# Designing a minibinder for an Arcicella protein

The target is the carboxypeptidase regulatory-like domain-containing protein from Arcicella.

Target sequence: MKRRTFLSALSILPSMLISCGKDEFPDRPTIITGKVIDENNKPIVGIQLVFGGYYLKGFSPIPTFDEIVETDKDGIYKISYIVPRGQAYLKPLGNTQYDLVTFYDIYIWKNNVYEKMSSSAGQIINGETNTFNFQLRKK

Starting binder sequence: GRVGFRINLRGREVDFYAEDDPESILRMLNLVVAAHDLSDDDAARLREAAIRAFEENRGADLIEFDFQ

Modelled complex:
Amino acid sequence: MKRRTFLSALSILPSMLISCGKDEFPDRPTIITGKVIDENNKPIVGIQLVFGGYYLKGFSPIPTFDEIVETDKDGIYKISYIVPRGQAYLKPLGNTQYDLVTFYDIYIWKNNVYEKMSSSAGQIINGETNTFNFQLRKK
Amino acid sequence: GRVGFRINLRGREVDFYAEDDPESILRMLNLVVAAHDLSDDDAARLREAAIRAFEENRGADLIEFDFQ
Repeated sequence: MKRRTFLSALSILPSMLISCGKDEFPDRPTIITGKVIDENNKPIVGIQLVFGGYYLKGFSPIPTFDEIVETDKDGIYKISYIVPRGQAYLKPLGNTQYDLVTFYDIYIWKNNVYEKMSSSAGQIINGETNTFNFQLRKK
Repeated sequence: GRVGFRINLRGREVDFYAEDDPESILRMLNLVVAAHDLSDDDAARLREAAIRAFEENRGADLIEFDFQ
């Protein structure tokens, strides 16, 4: 379970040292990277993924950022972004005209197996490199 | 222009605003899916319902519907 800590911008050096660190939003980029493959373990080019953020007001999400990245010819995606307040998420979407889950089940690599993904990839650790590998299986 | 959505998501009121085009609406629905941990099937149904409501109510300031 993670806690959130706000770092005061009015302090010079001590504010960085006073930071609790656990739920801090560091000023270094969060890196999200991985690969998307098909049922035959072959890379899939052109899959769009959304790396976004939000916080809740009641049950209503308020967006903080929204970045789109696409897999290359080797099925690899990579994006770097400084995540502001709130929660971040990553979700494959397919093309902009196309809802990926209409045609595919999305599996994600966890604990040395591909397991069916729920709503998003999972916990993203801000200021770190996070690797998420997906497999698309035809419905 | 902008359009507002108010969705009764299984007894929870979820509000958001988007630009009045399907791509913007679907982007906002990605936040709803993530925030409420909706299954892939529920997410697909929600997206379809929202886009249908949008297409049927072009020009409205606020679109409301229930989602089970």

All structures and outcomes here are computed predictions, untested by experiment.

## Candidate 1

Problem: In the starting binder, Val32 rests against target Pro61, His36 touches target Phe59 and hydrogen-bonds to its backbone, and Arg47 forms a salt bridge with target Asp99. How does p.Val32Met/p.His36Ile/p.Arg47Tyr fare?

Solution: It comes out far behind the starting design in the prediction. Met32 keeps the proline contact, but Ile36 has no steady partner and Tyr47 only grazes target Lys91. Losing the hydrogen bond and salt bridge probably hurts, though no single swap can be blamed.

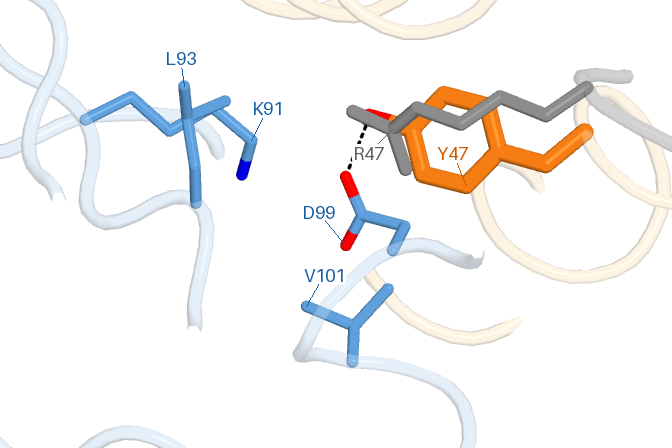
The swap p.Arg47Tyr, with the old side chain gray, the new one orange, and target Lys91, Leu93, Asp99 and Val101 blue. Each close-up shows one of several predicted models, with close polar atoms joined by dashes; the text goes by what most predictions agree on, which may be fewer bonds.

## Candidate 2

Problem: Leu31, on the binder's first helix, nestles among target Tyr54, Pro61, Pro63 and Tyr89. Ala44, on its second helix, has no steady target contact. What follows from p.Leu31Ser/p.Ala44Gly?

Solution: The candidate falls far behind in the prediction. It cannot be placed reliably on the target, so its contacts are unknown. Serine may be too small and polar for this ring-lined patch, and glycine may loosen the helix.

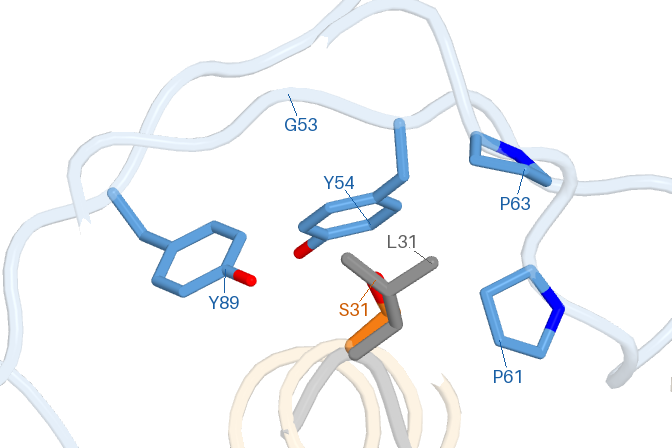
The swap p.Leu31Ser, overlaid on the earlier design's pose beside target Gly53, Tyr54, Pro61, Pro63 and Tyr89.

## Candidate 3

Problem: Binder His36 holds target Phe59 through packing and a hydrogen bond, while Leu62, on the binder's third strand, has no steady target partner. What does p.His36Asn/p.Leu62Phe do?

Solution: It comes out behind in the prediction, leaving the starting design as the current lead. Asn36 merely brushes target Phe59, and Phe62 gains no contact. The weakened contact at position 36 is a likely cause, although Phe62 could affect the binder's fold.

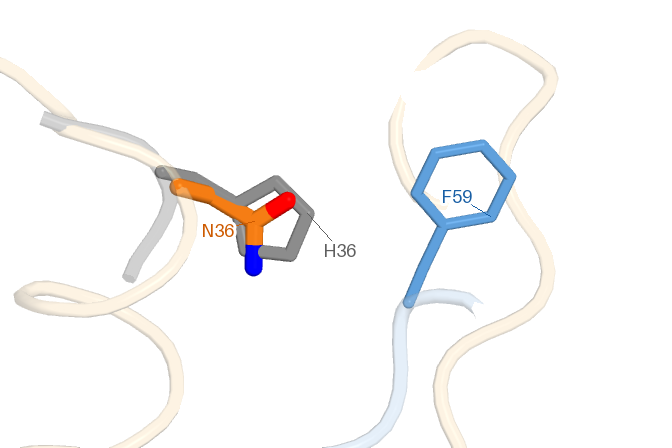
The swap p.His36Asn beside target Phe59.

## Candidate 4

Problem: Glu13, on the binder's second strand, skims target Phe59 and Ser60. Asp40, on its second helix, lightly touches target Val101, Met117 and Ser118. Where does p.Glu13Val/p.Asp40Phe land?

Solution: It lands far ahead in the prediction, and both swaps enter the current lead. Val13 remains peripheral. Phe40 settles against target Val101, Ile106, Met117, Ser118 and Ser119, and its backbone hydrogen-bonds to that of Ser118. Binder Asn30 and Ala35 also gain contact with target Lys91 and Pro61, respectively. Covering a largely hydrophobic patch with a ring instead of a carboxylate plausibly helps, but the swaps are not tested separately.

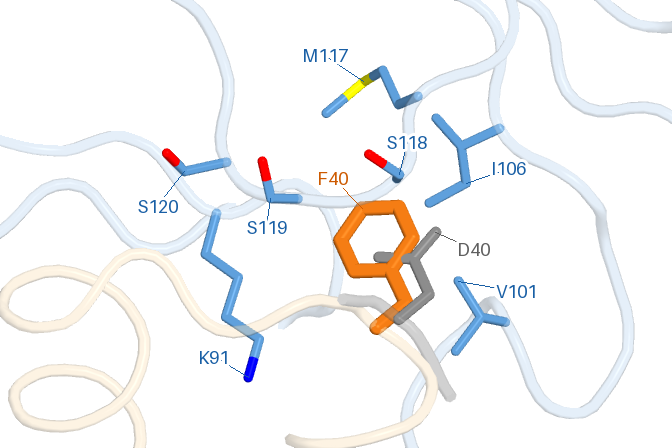
The swap p.Asp40Phe among target residues including Val101, Ile106, Met117 and Ser118.

## Candidate 5

Problem: Binder Leu31 offers a purely nonpolar side chain to target Tyr54, Pro61, Pro63 and Tyr89. How does p.Leu31His compare with the current lead?

Solution: It comes out ahead in the prediction and is carried forward. His31 retains the packing with target Pro61, Pro63 and Tyr89, and hydrogen-bonds to Tyr89 and the Gly53 backbone. Binder Glu23 and Leu26 now reach target Thr96, and binder Phe40 reaches target Leu93. A compact, flat ring seems to suit this site, with its polar nitrogens possibly helping.

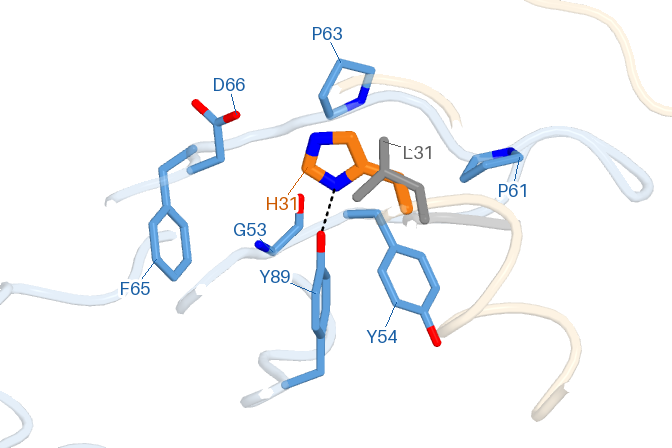
The swap p.Leu31His among target residues including Gly53, Pro61, Pro63 and Tyr89.

## Candidate 6

Problem: Arg2, on the binder's first strand, makes no lasting contact with the target. Does p.Arg2Leu matter?

Solution: The prediction puts it about level with the current lead, which stays. Leu2 is likewise outside the interface, which probably explains the result. Binder Leu26 loses contact with target Thr96 at no evident cost.

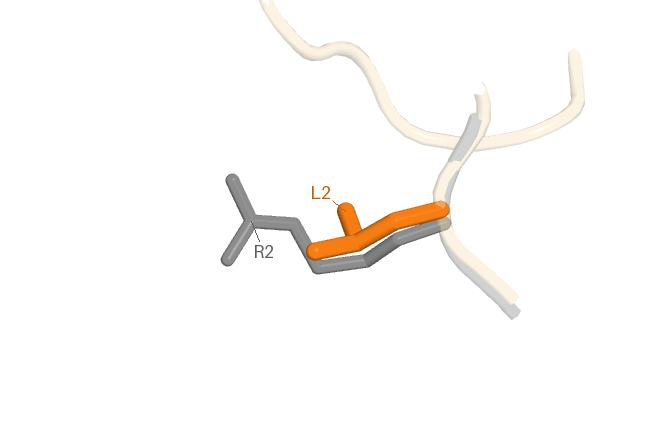
The swap p.Arg2Leu, with no target residue close enough to draw.

## Candidate 7

Problem: Binder Glu23 touches target Thr96, His31 hydrogen-bonds to target Gly53 and Tyr89, and Phe40 covers the patch around target Val101 and Ile106. What happens with p.Glu23Arg/p.His31Arg/p.Phe40Glu?

Solution: This candidate finishes far behind in the prediction. Arg23 keeps its contact, and Arg31 forms a salt bridge with target Asp66 and hydrogen bonds to the target backbone at Gly53 and Phe65. Glu40 pairs with target Lys91 but abandons the hydrophobic patch. Binder Ala35 loses target Pro61, and binder Asp37 its bond to target Ser119. The new salt bridges apparently cannot repay the lost packing, though each swap's share is unknown.

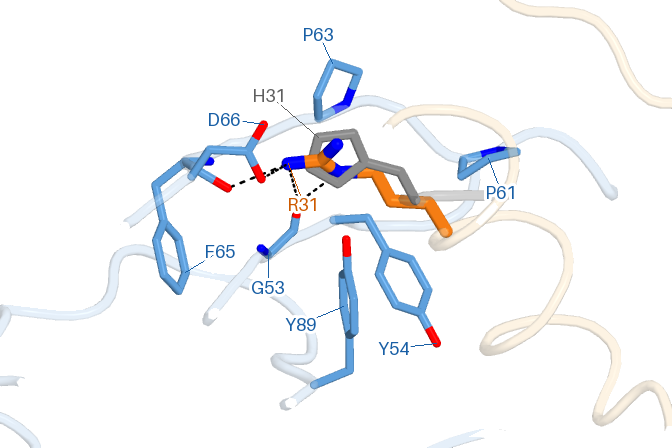
The swap p.His31Arg among target residues including Gly53, Phe65, Asp66 and Tyr89.

## Candidate 8

Problem: Binder Asp20 lies in a loop, Arg52 on the second helix and Leu62 on the third strand, all without steady target contacts. What comes of p.Asp20Arg/p.Arg52Glu/p.Leu62Ile?

Solution: It comes out roughly even in the prediction and is not kept. None of the new residues engages the target, so even the charge reversals seem to matter little.

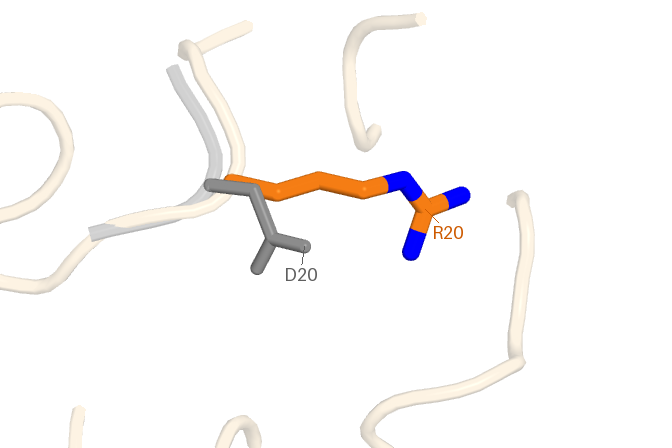
The swap p.Asp20Arg, with no target residue near enough to show.

## Candidate 9

Problem: Arg12, on the binder's second strand, lies against target Phe59. On its first helix, Ser24 has no steady target partner and Ala34 touches target Tyr89. How does p.Arg12Glu/p.Ser24Ala/p.Ala34Glu do?

Solution: The prediction is about a tie, so the current lead stands. Glu12 still meets target Phe59, and Ala24 stays uninvolved. Glu34 contacts target Tyr54 and Tyr89 and forms a salt bridge with Lys91. However, binder His31 loses its bond to target Gly53, and binder Ala35 leaves target Pro61. Gains and losses may cancel.

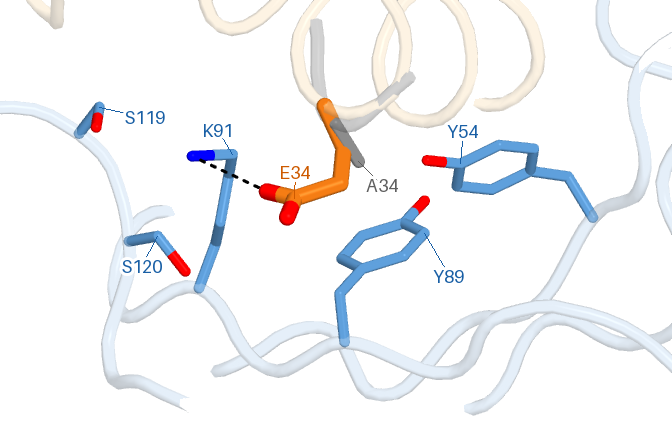
The swap p.Ala34Glu near target Tyr54, Tyr89, Lys91, Ser119 and Ser120.

## Candidate 10

Problem: Val14, on the binder's second strand, sits against target Phe59. What is the effect of p.Val14Trp?

Solution: It drops far behind in the prediction. Trp14 reaches target Leu56, Phe59 and Pro61, but its neighbours suffer. Binder Asp15 loses its backbone hydrogen bond to target Ser60, His36 its bond to target Phe59, and Ala35 its contact with target Pro61. The bulky indole probably wedges apart surfaces that otherwise fit closely.

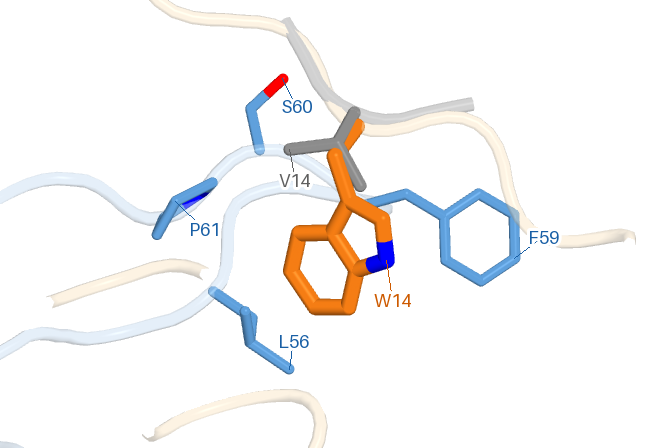
The swap p.Val14Trp beside target Leu56, Phe59, Ser60 and Pro61.

## Candidate 11

Problem: Binder Met28, on the first helix, touches target Pro63. His31 hydrogen-bonds to target Gly53 and Tyr89, and Phe40 covers the target's Val101 patch. Where does p.Met28Trp/p.His31Phe/p.Phe40Leu finish?

Solution: It runs about level in the prediction and is not adopted. Trp28 keeps the proline contact. Phe31 trades hydrogen bonds for broader packing, adding target Tyr54 and Asp66, while Leu40 preserves most of the phenylalanine's contacts. Unless opposing effects are hidden here, position 31 can do without hydrogen bonds and position 40 without an aromatic ring.

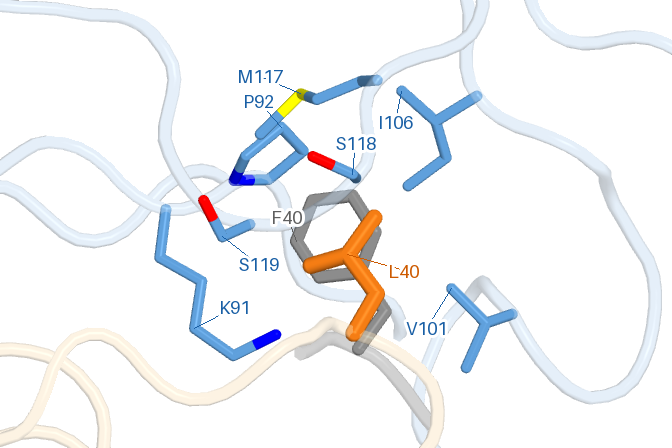
The swap p.Phe40Leu among target residues including Val101, Ile106, Met117 and Ser118.

## Candidate 12

Problem: Binder Ser24 on the first helix, Glu48 on the second and Glu64 on the third strand all lack steady target contacts. What does p.Ser24Ala/p.Glu48Arg/p.Glu64Thr bring?

Solution: It moves ahead in the prediction, and all three swaps join the current lead. Arg48 hydrogen-bonds to target Thr102, while Ala24 and Thr64 stay off the interface. Binder Val33 gains target Lys91 and Ala44 gains target Asp99, although binder Glu23 loses target Thr96 and Phe40 loses target Leu93. Arginine's reach and positive charge may suit the area near target Asp99, but its contribution is not isolated.

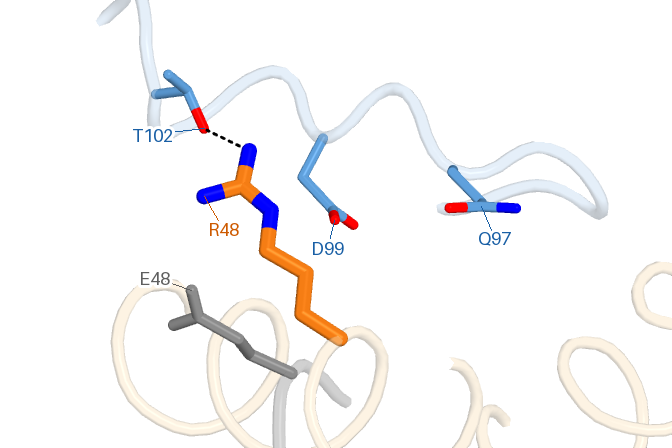
The swap p.Glu48Arg near target Gln97, Asp99 and Thr102.

## Candidate 13

Problem: Binder Phe40 now lies against target Pro92, Val101, Ile106, Met117, Ser118 and Ser119. How does p.Phe40Arg fare?

Solution: It comes out behind in the prediction. Arg40 keeps only target Val101 and Ile106. Binder Val33 and Ala44 lose their recently gained contacts, and the salt bridge from binder Arg47 to target Asp99 breaks. Arginine's hydrocarbon stem probably replaces some packing, while its charged tip suits the patch poorly.

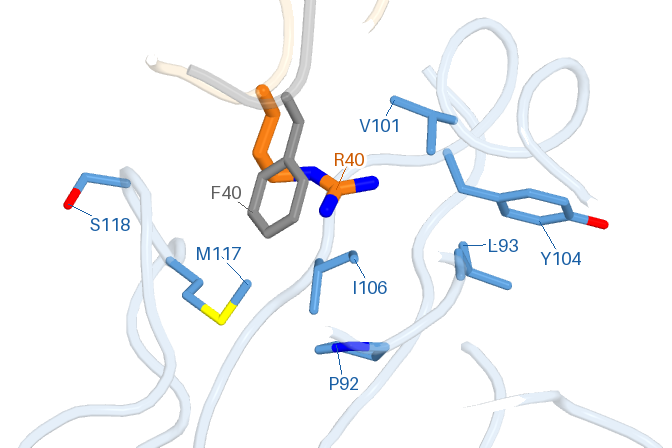
The swap p.Phe40Arg among target residues including Pro92, Val101, Ile106 and Met117.

## Candidate 14

Problem: Val32, on the binder's first helix, leans on target Pro61. What results from p.Val32Asn?

Solution: The prediction places it far behind. Asn32 still touches the proline, so the contacts do not explain the drop. One possibility is the cost of burying a polar amide without hydrogen-bond partners.

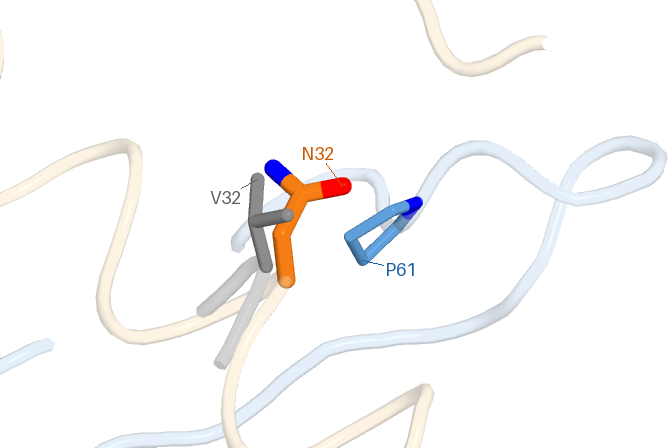
The swap p.Val32Asn beside target Pro61.

## Candidate 15

Problem: Binder Val14 presents a small, branched side chain to target Phe59. How does p.Val14Asn compare?

Solution: It ends up behind in the prediction. Asn14 only grazes target Phe59, Ser60 and Pro61, although binder Glu23 regains target Thr96 and binder Asn30 meets target Tyr89. Taken with the tryptophan result, this suggests that position 14 needs to be both compact and nonpolar.

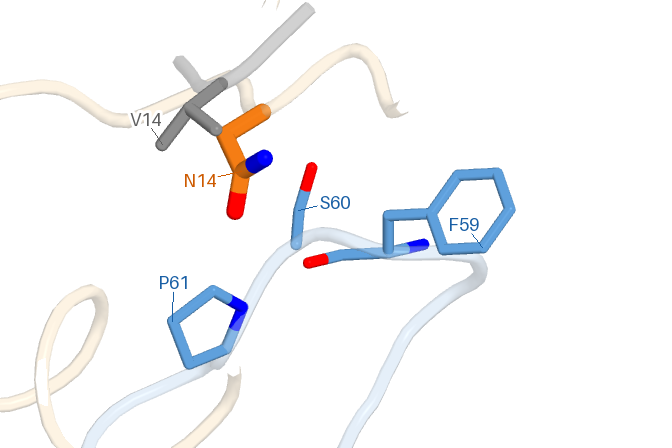
The swap p.Val14Asn beside target Phe59, Ser60 and Pro61.

## Candidate 16

Problem: In the current lead, His31 contacts target Pro61, Pro63 and Asp66 and hydrogen-bonds to target Tyr89, which binder Ala34 also touches. What happens with p.His31Tyr/p.Ala34Arg?

Solution: The pair comes out far behind in the prediction. Tyr31 packs broadly and hydrogen-bonds to the backbone of target Phe65. Arg34 contacts target Tyr54 and Tyr89 and hydrogen-bonds to Ser120. Binder Asn30 replaces Val33 against target Lys91, while binder Asp37 loses target Ser119 and Phe40 loses target Pro92. Either larger side chain, or both, may nudge the binder out of position.

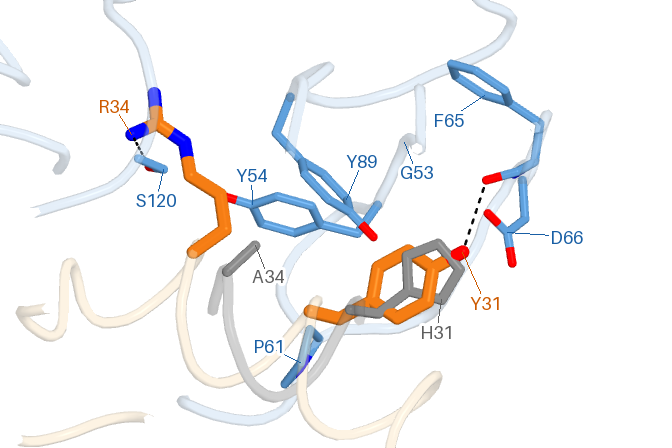
The swaps p.His31Tyr/p.Ala34Arg among target residues including Tyr54, Phe65, Tyr89 and Ser120.

## The final design and what the target favors

Candidate 12 is the best overall, far ahead of the start in the prediction and with a confidently modelled interface. It carries p.Glu13Val/p.Ser24Ala/p.Leu31His/p.Asp40Phe/p.Glu48Arg/p.Glu64Thr.

Final binder sequence: GRVGFRINLRGRVVDFYAEDDPEAILRMLNHVVAAHDLSFDDAARLRRAAIRAFEENRGADLITFDFQ

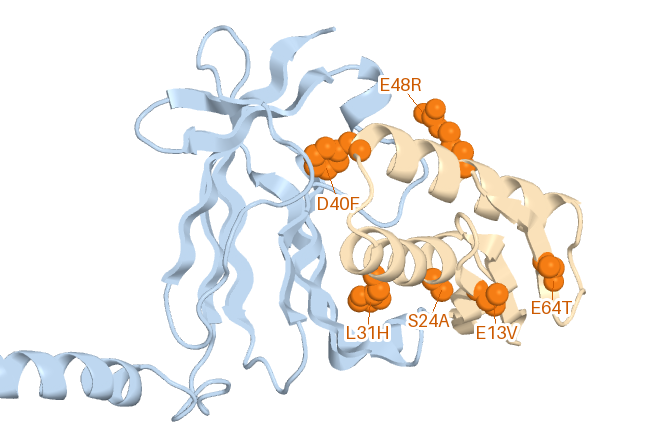
The whole final complex, with the target pale blue, the binder pale orange and side chains that differ from the start as orange spheres.

The predictions favor a sizeable hydrophobic residue at binder position 40, phenylalanine or perhaps leucine, over target Val101, Ile106 and Met117. At binder position 31 they favor a flat ring, histidine or perhaps phenylalanine, among target Pro61, Pro63 and Tyr89. Compact, nonpolar valines suit binder positions 14 and 32, facing target Phe59 and Pro61.

Around this core, the favored design keeps polar links from binder Asp15, His36, Asp37, Arg47 and Arg48 to target Ser60, Phe59, Ser119, Asp99 and Thr102, respectively, although none is tested alone. The predictions argue against charge at binder position 40, asparagine at 14 or 32, and great bulk at 14. Less certainly, they disfavor serine at 31 and enlarging 31 and 34 together. New contacts seem to offer little when they displace the packing and hydrogen bonds already in place.